The target is a zinc finger CHC2-type domain-containing protein from Alphaproteobacteria, or possibly one domain of it.

Target sequence: MTNPAETLKRSLSPERYYTKTLKGCFGKPTRQGWHMWEGLCPFHADTRPGSFVVNKATGAFKCFSCGEQGGDIITFHMKANHVGFLGALKELKGGL

Starting nanobody binder, numbered sequentially along the chain: EVQLVESGGGLVQAGGSLRLSCVASGIDIEDSALAWYRQPPGNERDWVATILDDDPALADSVKGRFTVSRDNAKNTLYLQMNSLEPEDTATYYCWDNEDMIWGQGTLVTVSS

Folding the sequences together gives this model.
């Protein structure tokens, strides 16, 4: 039986998710798929780009300034929208 | 094998300046998410600065006093620290976000 979270992650591109969800764009890639987000961190009262990085392949994220981080877009969605795991799955699966 | 070696720390009077270096081997710093952190005595490591693109980011506590830069030919990340204050006393670390590796650190002591 396939894990629903893993199925969702395979079907939902982190690139499309972040592009649709955040103001800004991906900066230059690093050697392991990290990009500086050319936009503000969504987790604190950020005033400048440069502190928030996202991984285009995995959906992982980290803010160097406030320390918020996670390993995938499900975790991002949970934290950014203040929803639990099942709520995040439901919203992401319905994600128009 | 990835290694990060910090240097340039030392004892300095308040108001003084130091330049720290982080020499990398086993990676190309131009293609890496590297950062400076510091750990004041008895405290946790705090983020200081990152340079990934040509647009560096610095913590609010050091803005206007510190700058971060890199020399890709020497594979070295720099932290220029000016107008040093006793609260800047810490061990300074280079961090590789790609491989999750720390350098060994270089101690900066700012005396009043």
């Amino acid at each position: 039986m396939t894990n629903p979270a893993e199925t969702l992650k395979r079907s939902l591109s982190p690139e499309r998710y972040y592009t649709k969800t955040l103001k800004g764009c991906f900066g230059k890639p690093t050697r392991q798929g990290w990009h500086m987000w050319e936009g503000l961190c969504p987790f604190h009262a950020d005033t400048r780009p440069g502190s928030f990085v996202v991984n285009k392949a995995t959906g992982a994220f980290k803010c160097f300034s406030c320390g918020e981080q996670g390993g995938d877009i499900i975790t991002f969605h949970m934290k950014a929208n203040h929803v639990g795991f099942l709520g995040a799955l439901k919203e992401l699966k319905g994600g128009l | 094998e990835v290694q990060l070696v910090e240097s340039g720390g030392g004892l300095v009077q308040a108001g003084g300046s130091l330049r720290l270096s982080c020499v990398a081997s086993g990676i190309d710093i131009e293609d890496s998410a590297l950062a400076w952190y510091r750990q004041p005595p008895g405290n946790e490591r705090d983020w200081v600065a990152t340079i990934l693109d040509d647009d560096p980011a610095l913590a609010d506590s050091v803005k206007g006093r510190f700058t971060v830069s890199r020399d890709n030919a020497k594979n070295t990340l720099y932290l220029q620290m000016n107008s040093l204050e006793p609260e800047d006393t810490a061990t300074y670390y280079c961090w590789d976000n790609e491989d999750m590796i720390w350098g060994q650190g270089t101690l900066v002591t700012v005396s009043s």

The structures and binding effects described here come from computation, not measurement.

## Trial 1: Asp55

Is the binder's Asp55 to Gly variant worse at binding the target than the reference, the best design so far?

Prediction: Yes, it is far worse. Asp55, in CDR2, has no steady target contact, yet the variant cannot be placed reliably on the target. Contacts do not explain this, though glycine may loosen the loop. The starting design remains the reference.

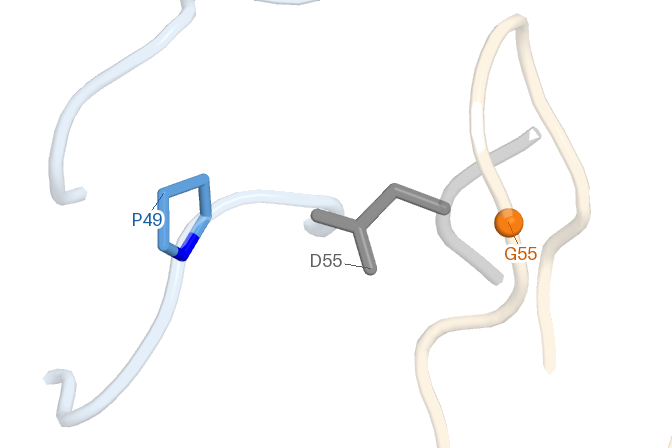
Asp55 to Gly near target Pro49, with the old side chain gray, the new one orange and target residues blue. Here and below, any dashes link polar atoms that lie close in one sampled model; a bond that most other predictions lack is treated as absent in the text.

## Trial 2: Asn97

Would Asn97 to Leu strengthen the binder's grip?

Prediction: No, binding stays roughly where it was. In CDR3, Asn97 rests against target Phe64, whereas leucine leans on target Trp34, plausibly an even trade between aromatic partners. Binder Trp95 gains packing with target Lys62 and Phe64, while binder Glu98 gains a salt bridge to target Arg31 but loses packing on Thr30. The edit is not kept.

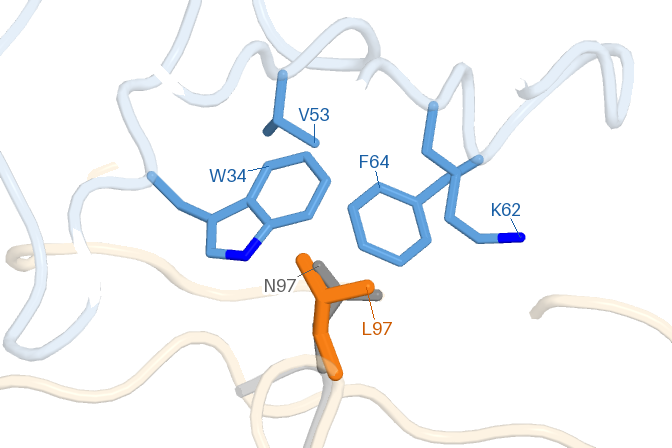
Asn97 to Leu among target Trp34, Val53, Lys62 and Phe64.

## Trial 3: Pro56

Does the Pro56 to Thr variant bind more tightly or more loosely than the reference?

Prediction: Neither; it binds about as well. Neither side chain at this CDR2 position touches the target consistently. Small gains elsewhere, including binder Tyr37 against target Phe64, bring no net benefit, and proline stays.

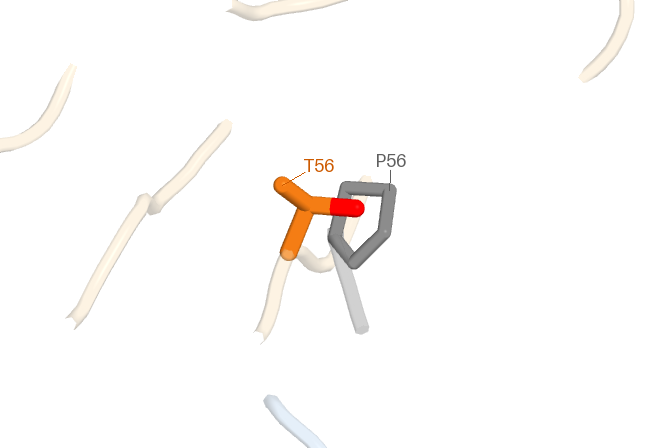
Pro56 to Thr, with no target residue close enough to draw.

## Trial 4: Leu52 and Glu98

Should Leu52 to Ile together with Glu98 to Gln be avoided?

Prediction: Yes, binding drops. In the reference, CDR2's Leu52 lies against target Thr30 and Met36. CDR3's Glu98 hydrogen-bonds to target Thr30 and the Gln32 backbone and packs along that loop, beside Arg31. The variant has no dependable binding pose. Losing the negative charge may matter, but the edits cannot be separated here, and both are dropped.

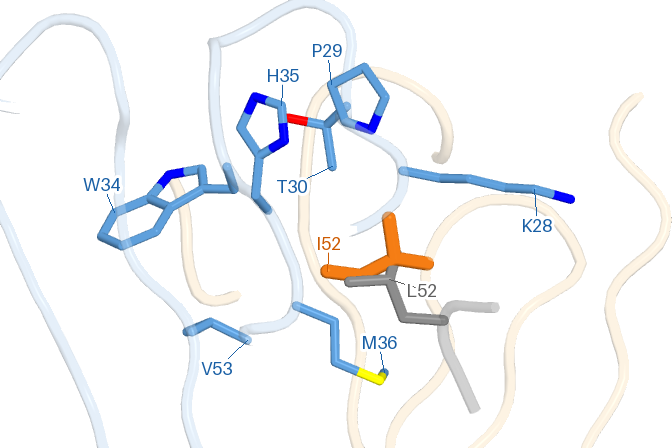
Leu52 to Ile near target Thr30, His35 and Met36.

## Trial 5: Glu98 and Asp99

In what direction, if any, would Glu98 to Asn with Asp99 to Trp move binding?

Prediction: Sharply downward. Binder Asp99 forms a salt bridge with target Arg31 and a hydrogen bond with Gln32. The pair strips negative charge from beside that arginine and adds a bulky ring, which may be why no convincing complex emerges. Neither edit is kept.

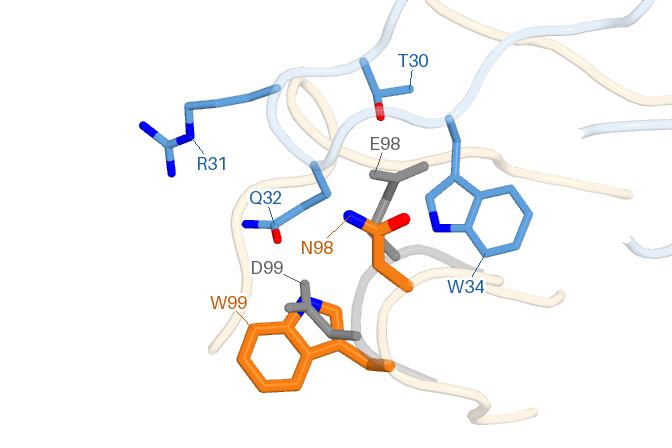
Glu98 to Asn and Asp99 to Trp beside target Thr30, Arg31, Gln32 and Trp34.

## Trial 6: Ala57

Is the Ala57 to Val variant a worse binder than the reference?

Prediction: No, it is equivalent. Both residues at this CDR2 position sit against target Gly50. Valine's extra bulk fits but reaches no new partner, and alanine stays.

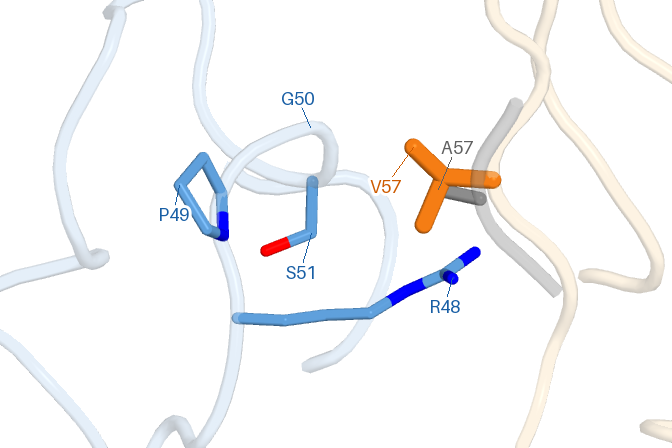
Ala57 to Val beside target Arg48, Pro49, Gly50 and Ser51.

## Trial 7: Thr50 and Asn97

Would Thr50 to Ile with Asn97 to Lys tighten the grip?

Prediction: No, it weakens the grip greatly. Both original residues, in CDR2 and CDR3, touch target Phe64, and the variant's placement is uncertain. The new lysine may be repelled by nearby target Lys62, although isoleucine could also contribute. The reference stands.

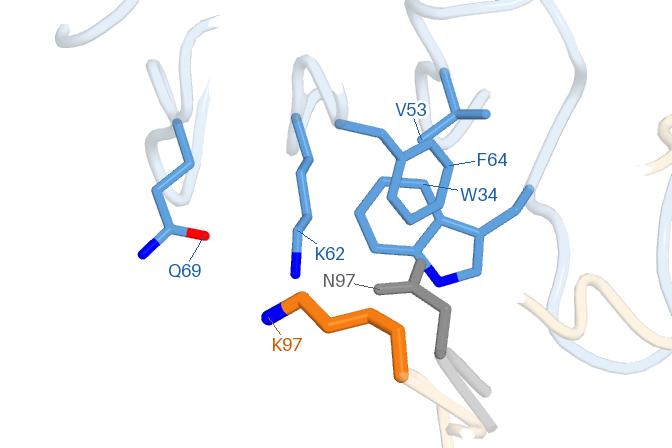
Asn97 to Lys, overlaid on the earlier design's pose, near target Trp34, Lys62 and Phe64.

## Trial 8: Asp31 and Glu98

Does the variant combining Asp31 to Ser and Glu98 to Asn bind more tightly or more loosely?

Prediction: More loosely, with no trustworthy pose. Binder Asp31, in CDR1, makes a backbone-to-backbone hydrogen bond with target Arg31, which serine could in principle keep. Both edits remove an acid near that arginine, so weaker charge attraction is a plausible cause. Both are discarded.

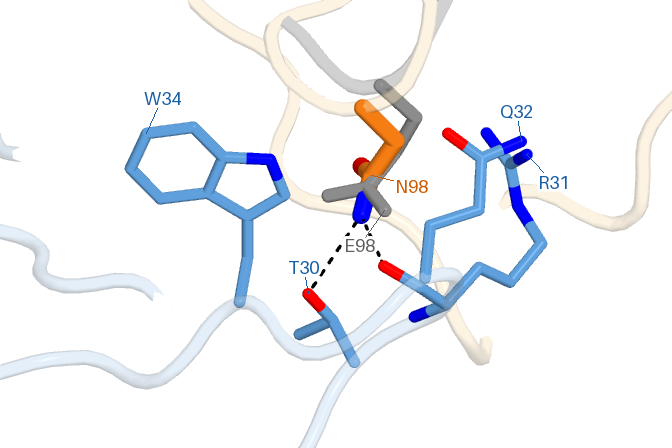
Glu98 to Asn beside target Thr30, Arg31, Gln32 and Trp34.

## Trial 9: Asp53 and Leu58

Should Asp53 to Leu with Leu58 to Val be avoided?

Prediction: Yes, binding falls steeply. In CDR2, Asp53 lies against target Lys28, while Leu58 has no lasting contact. Leucine at 53 would relieve repulsion from target Glu38 but also give up attraction to the lysine. The variant has no reliable pose, neither edit can be singled out, and neither is kept.

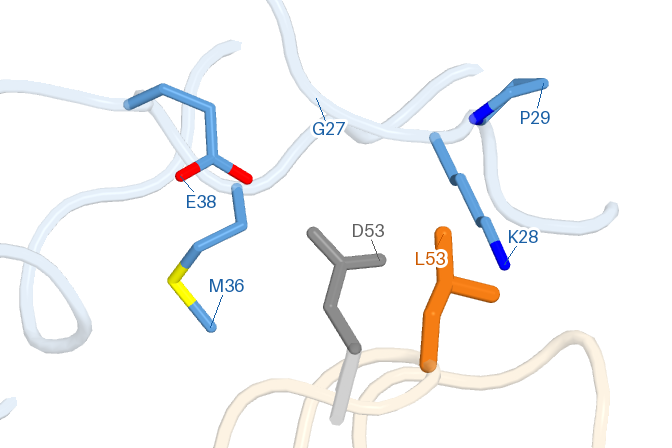
Asp53 to Leu, overlaid on the earlier design's pose, near target Lys28, Met36 and Glu38.

## Trial 10: Glu98

Which way, if at all, would Glu98 to Asp move binding?

Prediction: Upward. Aspartate keeps the hydrogen bonds to target Thr30 and the Gln32 backbone, and still packs against Gln32, though no longer against Thr30 or Arg31. Binder Asp31 now nestles against target Arg31, and like-charge approaches to target Glu38 and Arg48 ease, while binder Asp99 loses its bond to Gln32. The shorter acid may seat the loop better while preserving its charge. This variant becomes the reference.

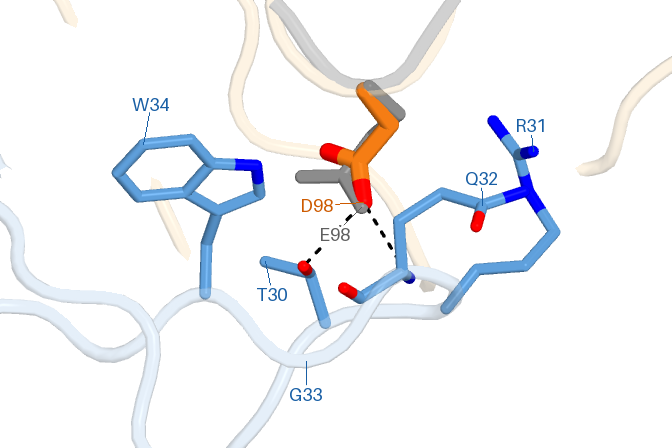
Glu98 to Asp along the target stretch from Thr30 to Trp34.

## Trial 11: Asp99

Is the Asp99 to Asn variant worse at binding than the reference?

Prediction: Yes, much worse. Asparagine is nearly the same shape but cannot form the salt bridge to target Arg31, and the variant no longer docks convincingly. This lone edit suggests that the charge itself matters, and aspartate stays.

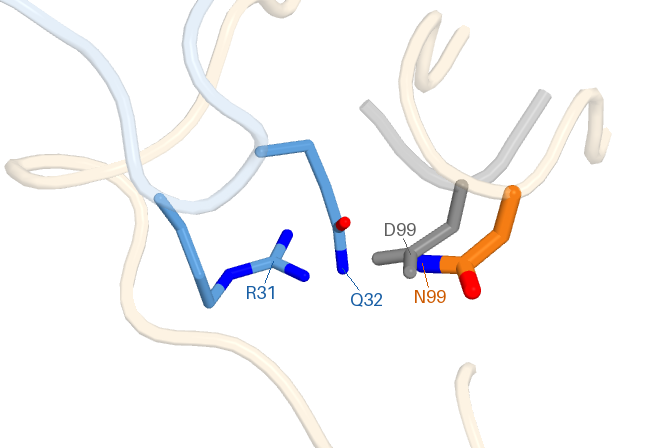
Asp99 to Asn, overlaid on the earlier design's pose, beside target Arg31 and Gln32.

## Trial 12: Asp53 and Asp98

Would Asp53 to Phe with Asp98 to Trp strengthen the binder's hold?

Prediction: No, it weakens it severely. In this reference, binder Asp53 has a salt bridge to target Lys28, and binder Asp98 hydrogen-bonds to the target's Thr30 loop. Large aromatic rings probably suit these polar sites poorly, though either edit could account for the lack of a credible pose. Both are dropped.

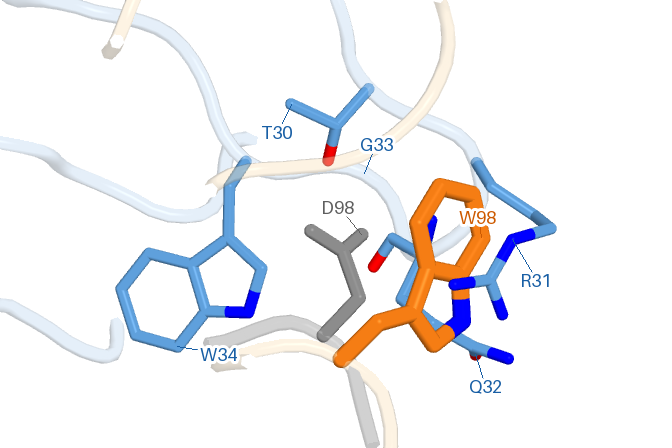
Asp98 to Trp, overlaid on the earlier design's pose, near target Thr30, Arg31 and Gln32.

## Trial 13: Trp95

Does the Trp95 to Gln variant bind more tightly or more loosely than the reference?

Prediction: More loosely. Either residue at this CDR3 position only grazes target Lys62 and Phe64, and binder Asn97 even gains a hydrogen bond to Lys62. The contacts leave the loss unexplained; perhaps tryptophan supports the loop's shape. It is retained.

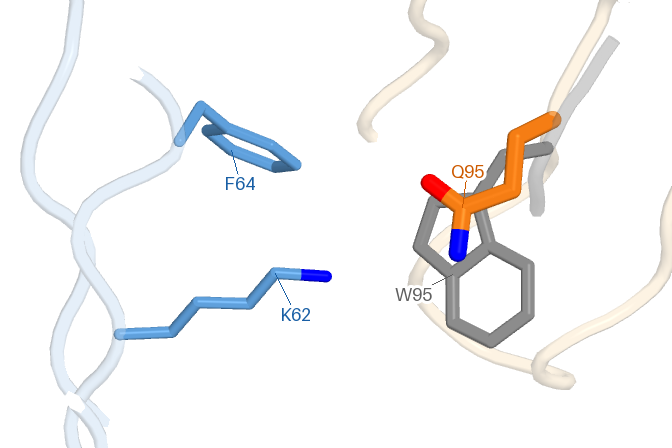
Trp95 to Gln near target Lys62 and Phe64.

## Trial 14: Asn97

Should Asn97 to Arg be avoided?

Prediction: Yes, binding drops heavily. Asparagine rests on target Phe64, but with arginine no clear pose forms. Since leucine is tolerated and the lysine-containing pair also fares badly, a long, positive side chain near target Lys62 seems the likely problem. Asparagine stays.

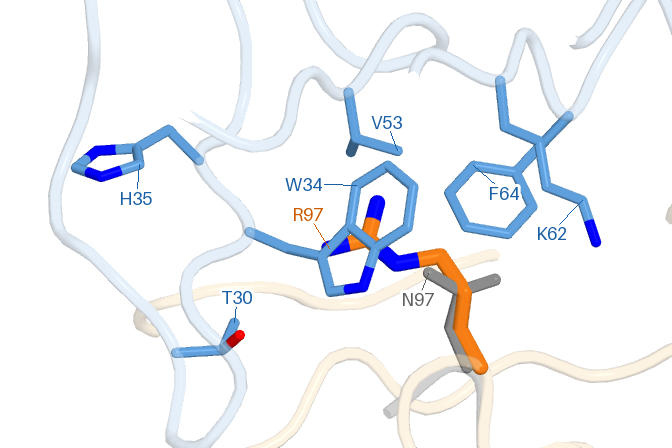
Asn97 to Arg, overlaid on the earlier design's pose, near target Trp34, Lys62 and Phe64.

## Trial 15: Pro56

In what direction, if any, would Pro56 to Gly move binding?

Prediction: No direction; it stays about level. Proline only brushes target Arg48, and glycine makes no steady contact. Binder Ile27 and Asp31 lose packing on target Arg31, and binder Lys63 approaches the like-charged target Arg48, without evident cost. As with threonine, the position seems permissive, and the reference is unchanged.

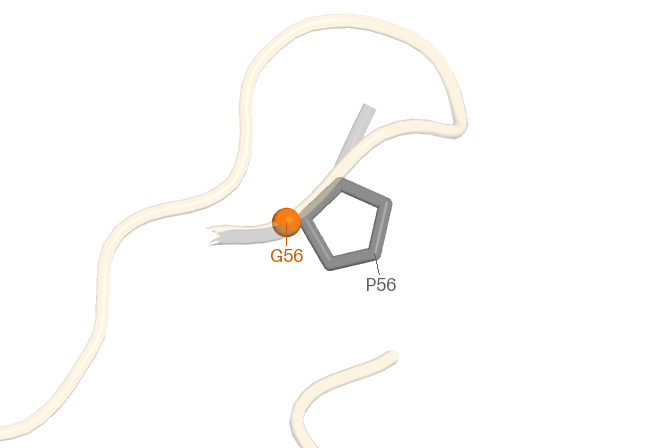
Pro56 to Gly, with no target residue near enough to show.

## Trial 16: Leu52

Is the Leu52 to Ile variant a worse binder than the reference?

Prediction: No, it is better. Isoleucine keeps the hydrophobic contact with target Met36, while that with Thr30 fades. Binder Asn97 gains a hydrogen bond to target Lys62, but binder Ile27 and Asp96 lose their packing and salt bridge, respectively, with target Arg31. The contacts do not clearly explain the gain. The result casts suspicion on Glu98 to Gln in trial 4, although that reference differed. Ile52 joins Asp98 in the new reference.

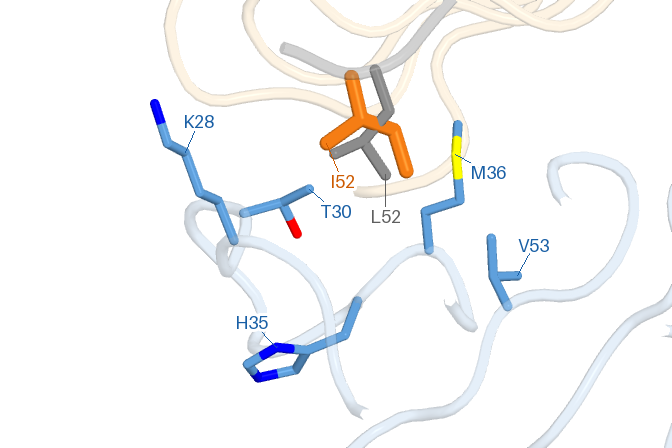
Leu52 to Ile near target Thr30, His35 and Met36.

## Trial 17: Ala57 and Leu58

Would Ala57 to Tyr with Leu58 to Tyr strengthen the grip?

Prediction: Yes, it strengthens binding. Tyr57 keeps alanine's contact with target Gly50, reaches Met36 and hydrogen-bonds to Glu38, as a long ring tipped with a hydroxyl can. Tyr58 has no steady contact, where leucine skimmed target Arg48. Binder Asp55 trades repulsion from target Glu38 for a salt bridge to Lys28, and binder Trp47 gains target Gly50, though the new Asn97 hydrogen bond disappears. The contacts point to Tyr57, but it is not tested alone. Both edits enter the reference.

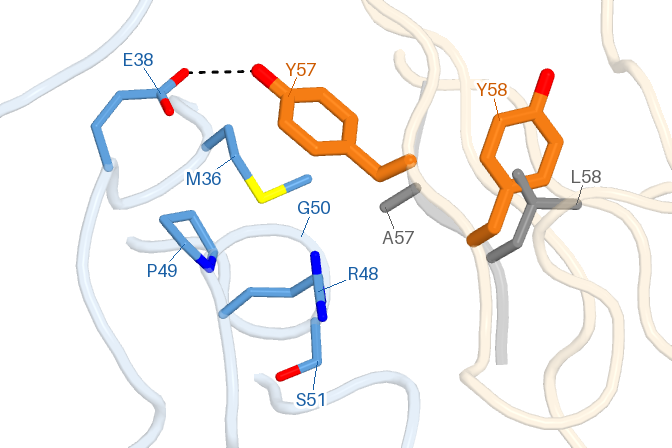
Ala57 to Tyr and Leu58 to Tyr near target Met36, Glu38, Arg48 and Gly50.

## Trial 18: Ala33 and Asp98

Does the variant with Ala33 to Val and Asp98 to Gln bind more tightly or more loosely?

Prediction: Far more loosely, and its pose is unresolved. Ala33, in CDR1, hardly touches target Thr30, whereas binder Asp98 hydrogen-bonds to Thr30 and the backbone of target Arg31 and Gln32. Losing that acid may be responsible, but valine could also crowd the site. Neither edit is kept.

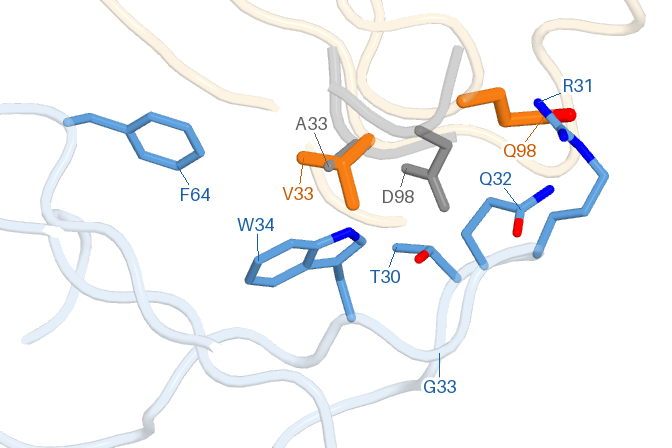
Asp98 to Gln and Ala33 to Val, overlaid on the earlier design's pose, near target Thr30, Arg31 and Gln32.

## What the predictions favor

The best design comes from trial 17 and carries Leu52 to Ile, Ala57 to Tyr, Leu58 to Tyr and Glu98 to Asp. It is predicted to bind far better than the start, with moderate confidence in the modelled interface.

Final sequence: EVQLVESGGGLVQAGGSLRLSCVASGIDIEDSALAWYRQPPGNERDWVATIIDDDPYYADSVKGRFTVSRDNAKNTLYLQMNSLEPEDTATYYCWDNDDMIWGQGTLVTVSS

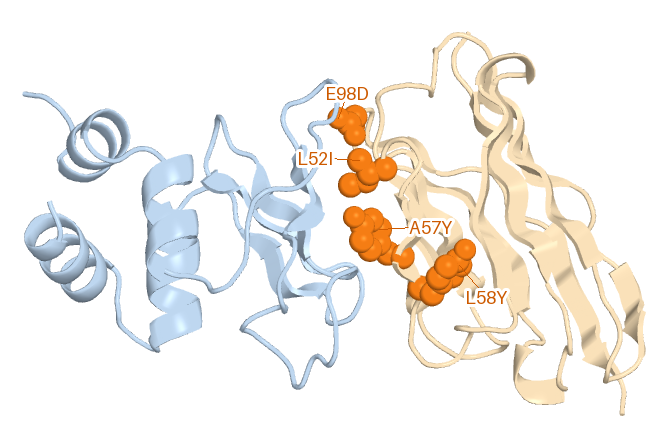
The final complex, with the target pale blue, the binder pale orange and side chains that differ from the start as orange spheres.

The predictions favor short acids facing the target's loop from Thr30 to Gln32: binder Asp99 for the salt bridge to Arg31, and Asp98 for hydrogen bonds, supported by binder Asp31 and Ser32. Binder Asp53 and Asp55 supply negative charge to target Lys28.

Around target Met36, they favor hydrophobic Ile52 and, as tested alongside Tyr58, a tyrosine at 57 that reaches target Glu38. Binder Trp47, Thr50 and Asn97 cover target Phe64, with uncharged leucine also tolerated at 97. Position 56 accepts both substitutions tried.

The predictions argue against neutralizing Asp99, placing positive charge at 97, putting glycine at 55 or replacing Trp95 with glutamine. Every variant lacking an acid at 53 or 98 is also predicted to bind worse, though each carries a second edit.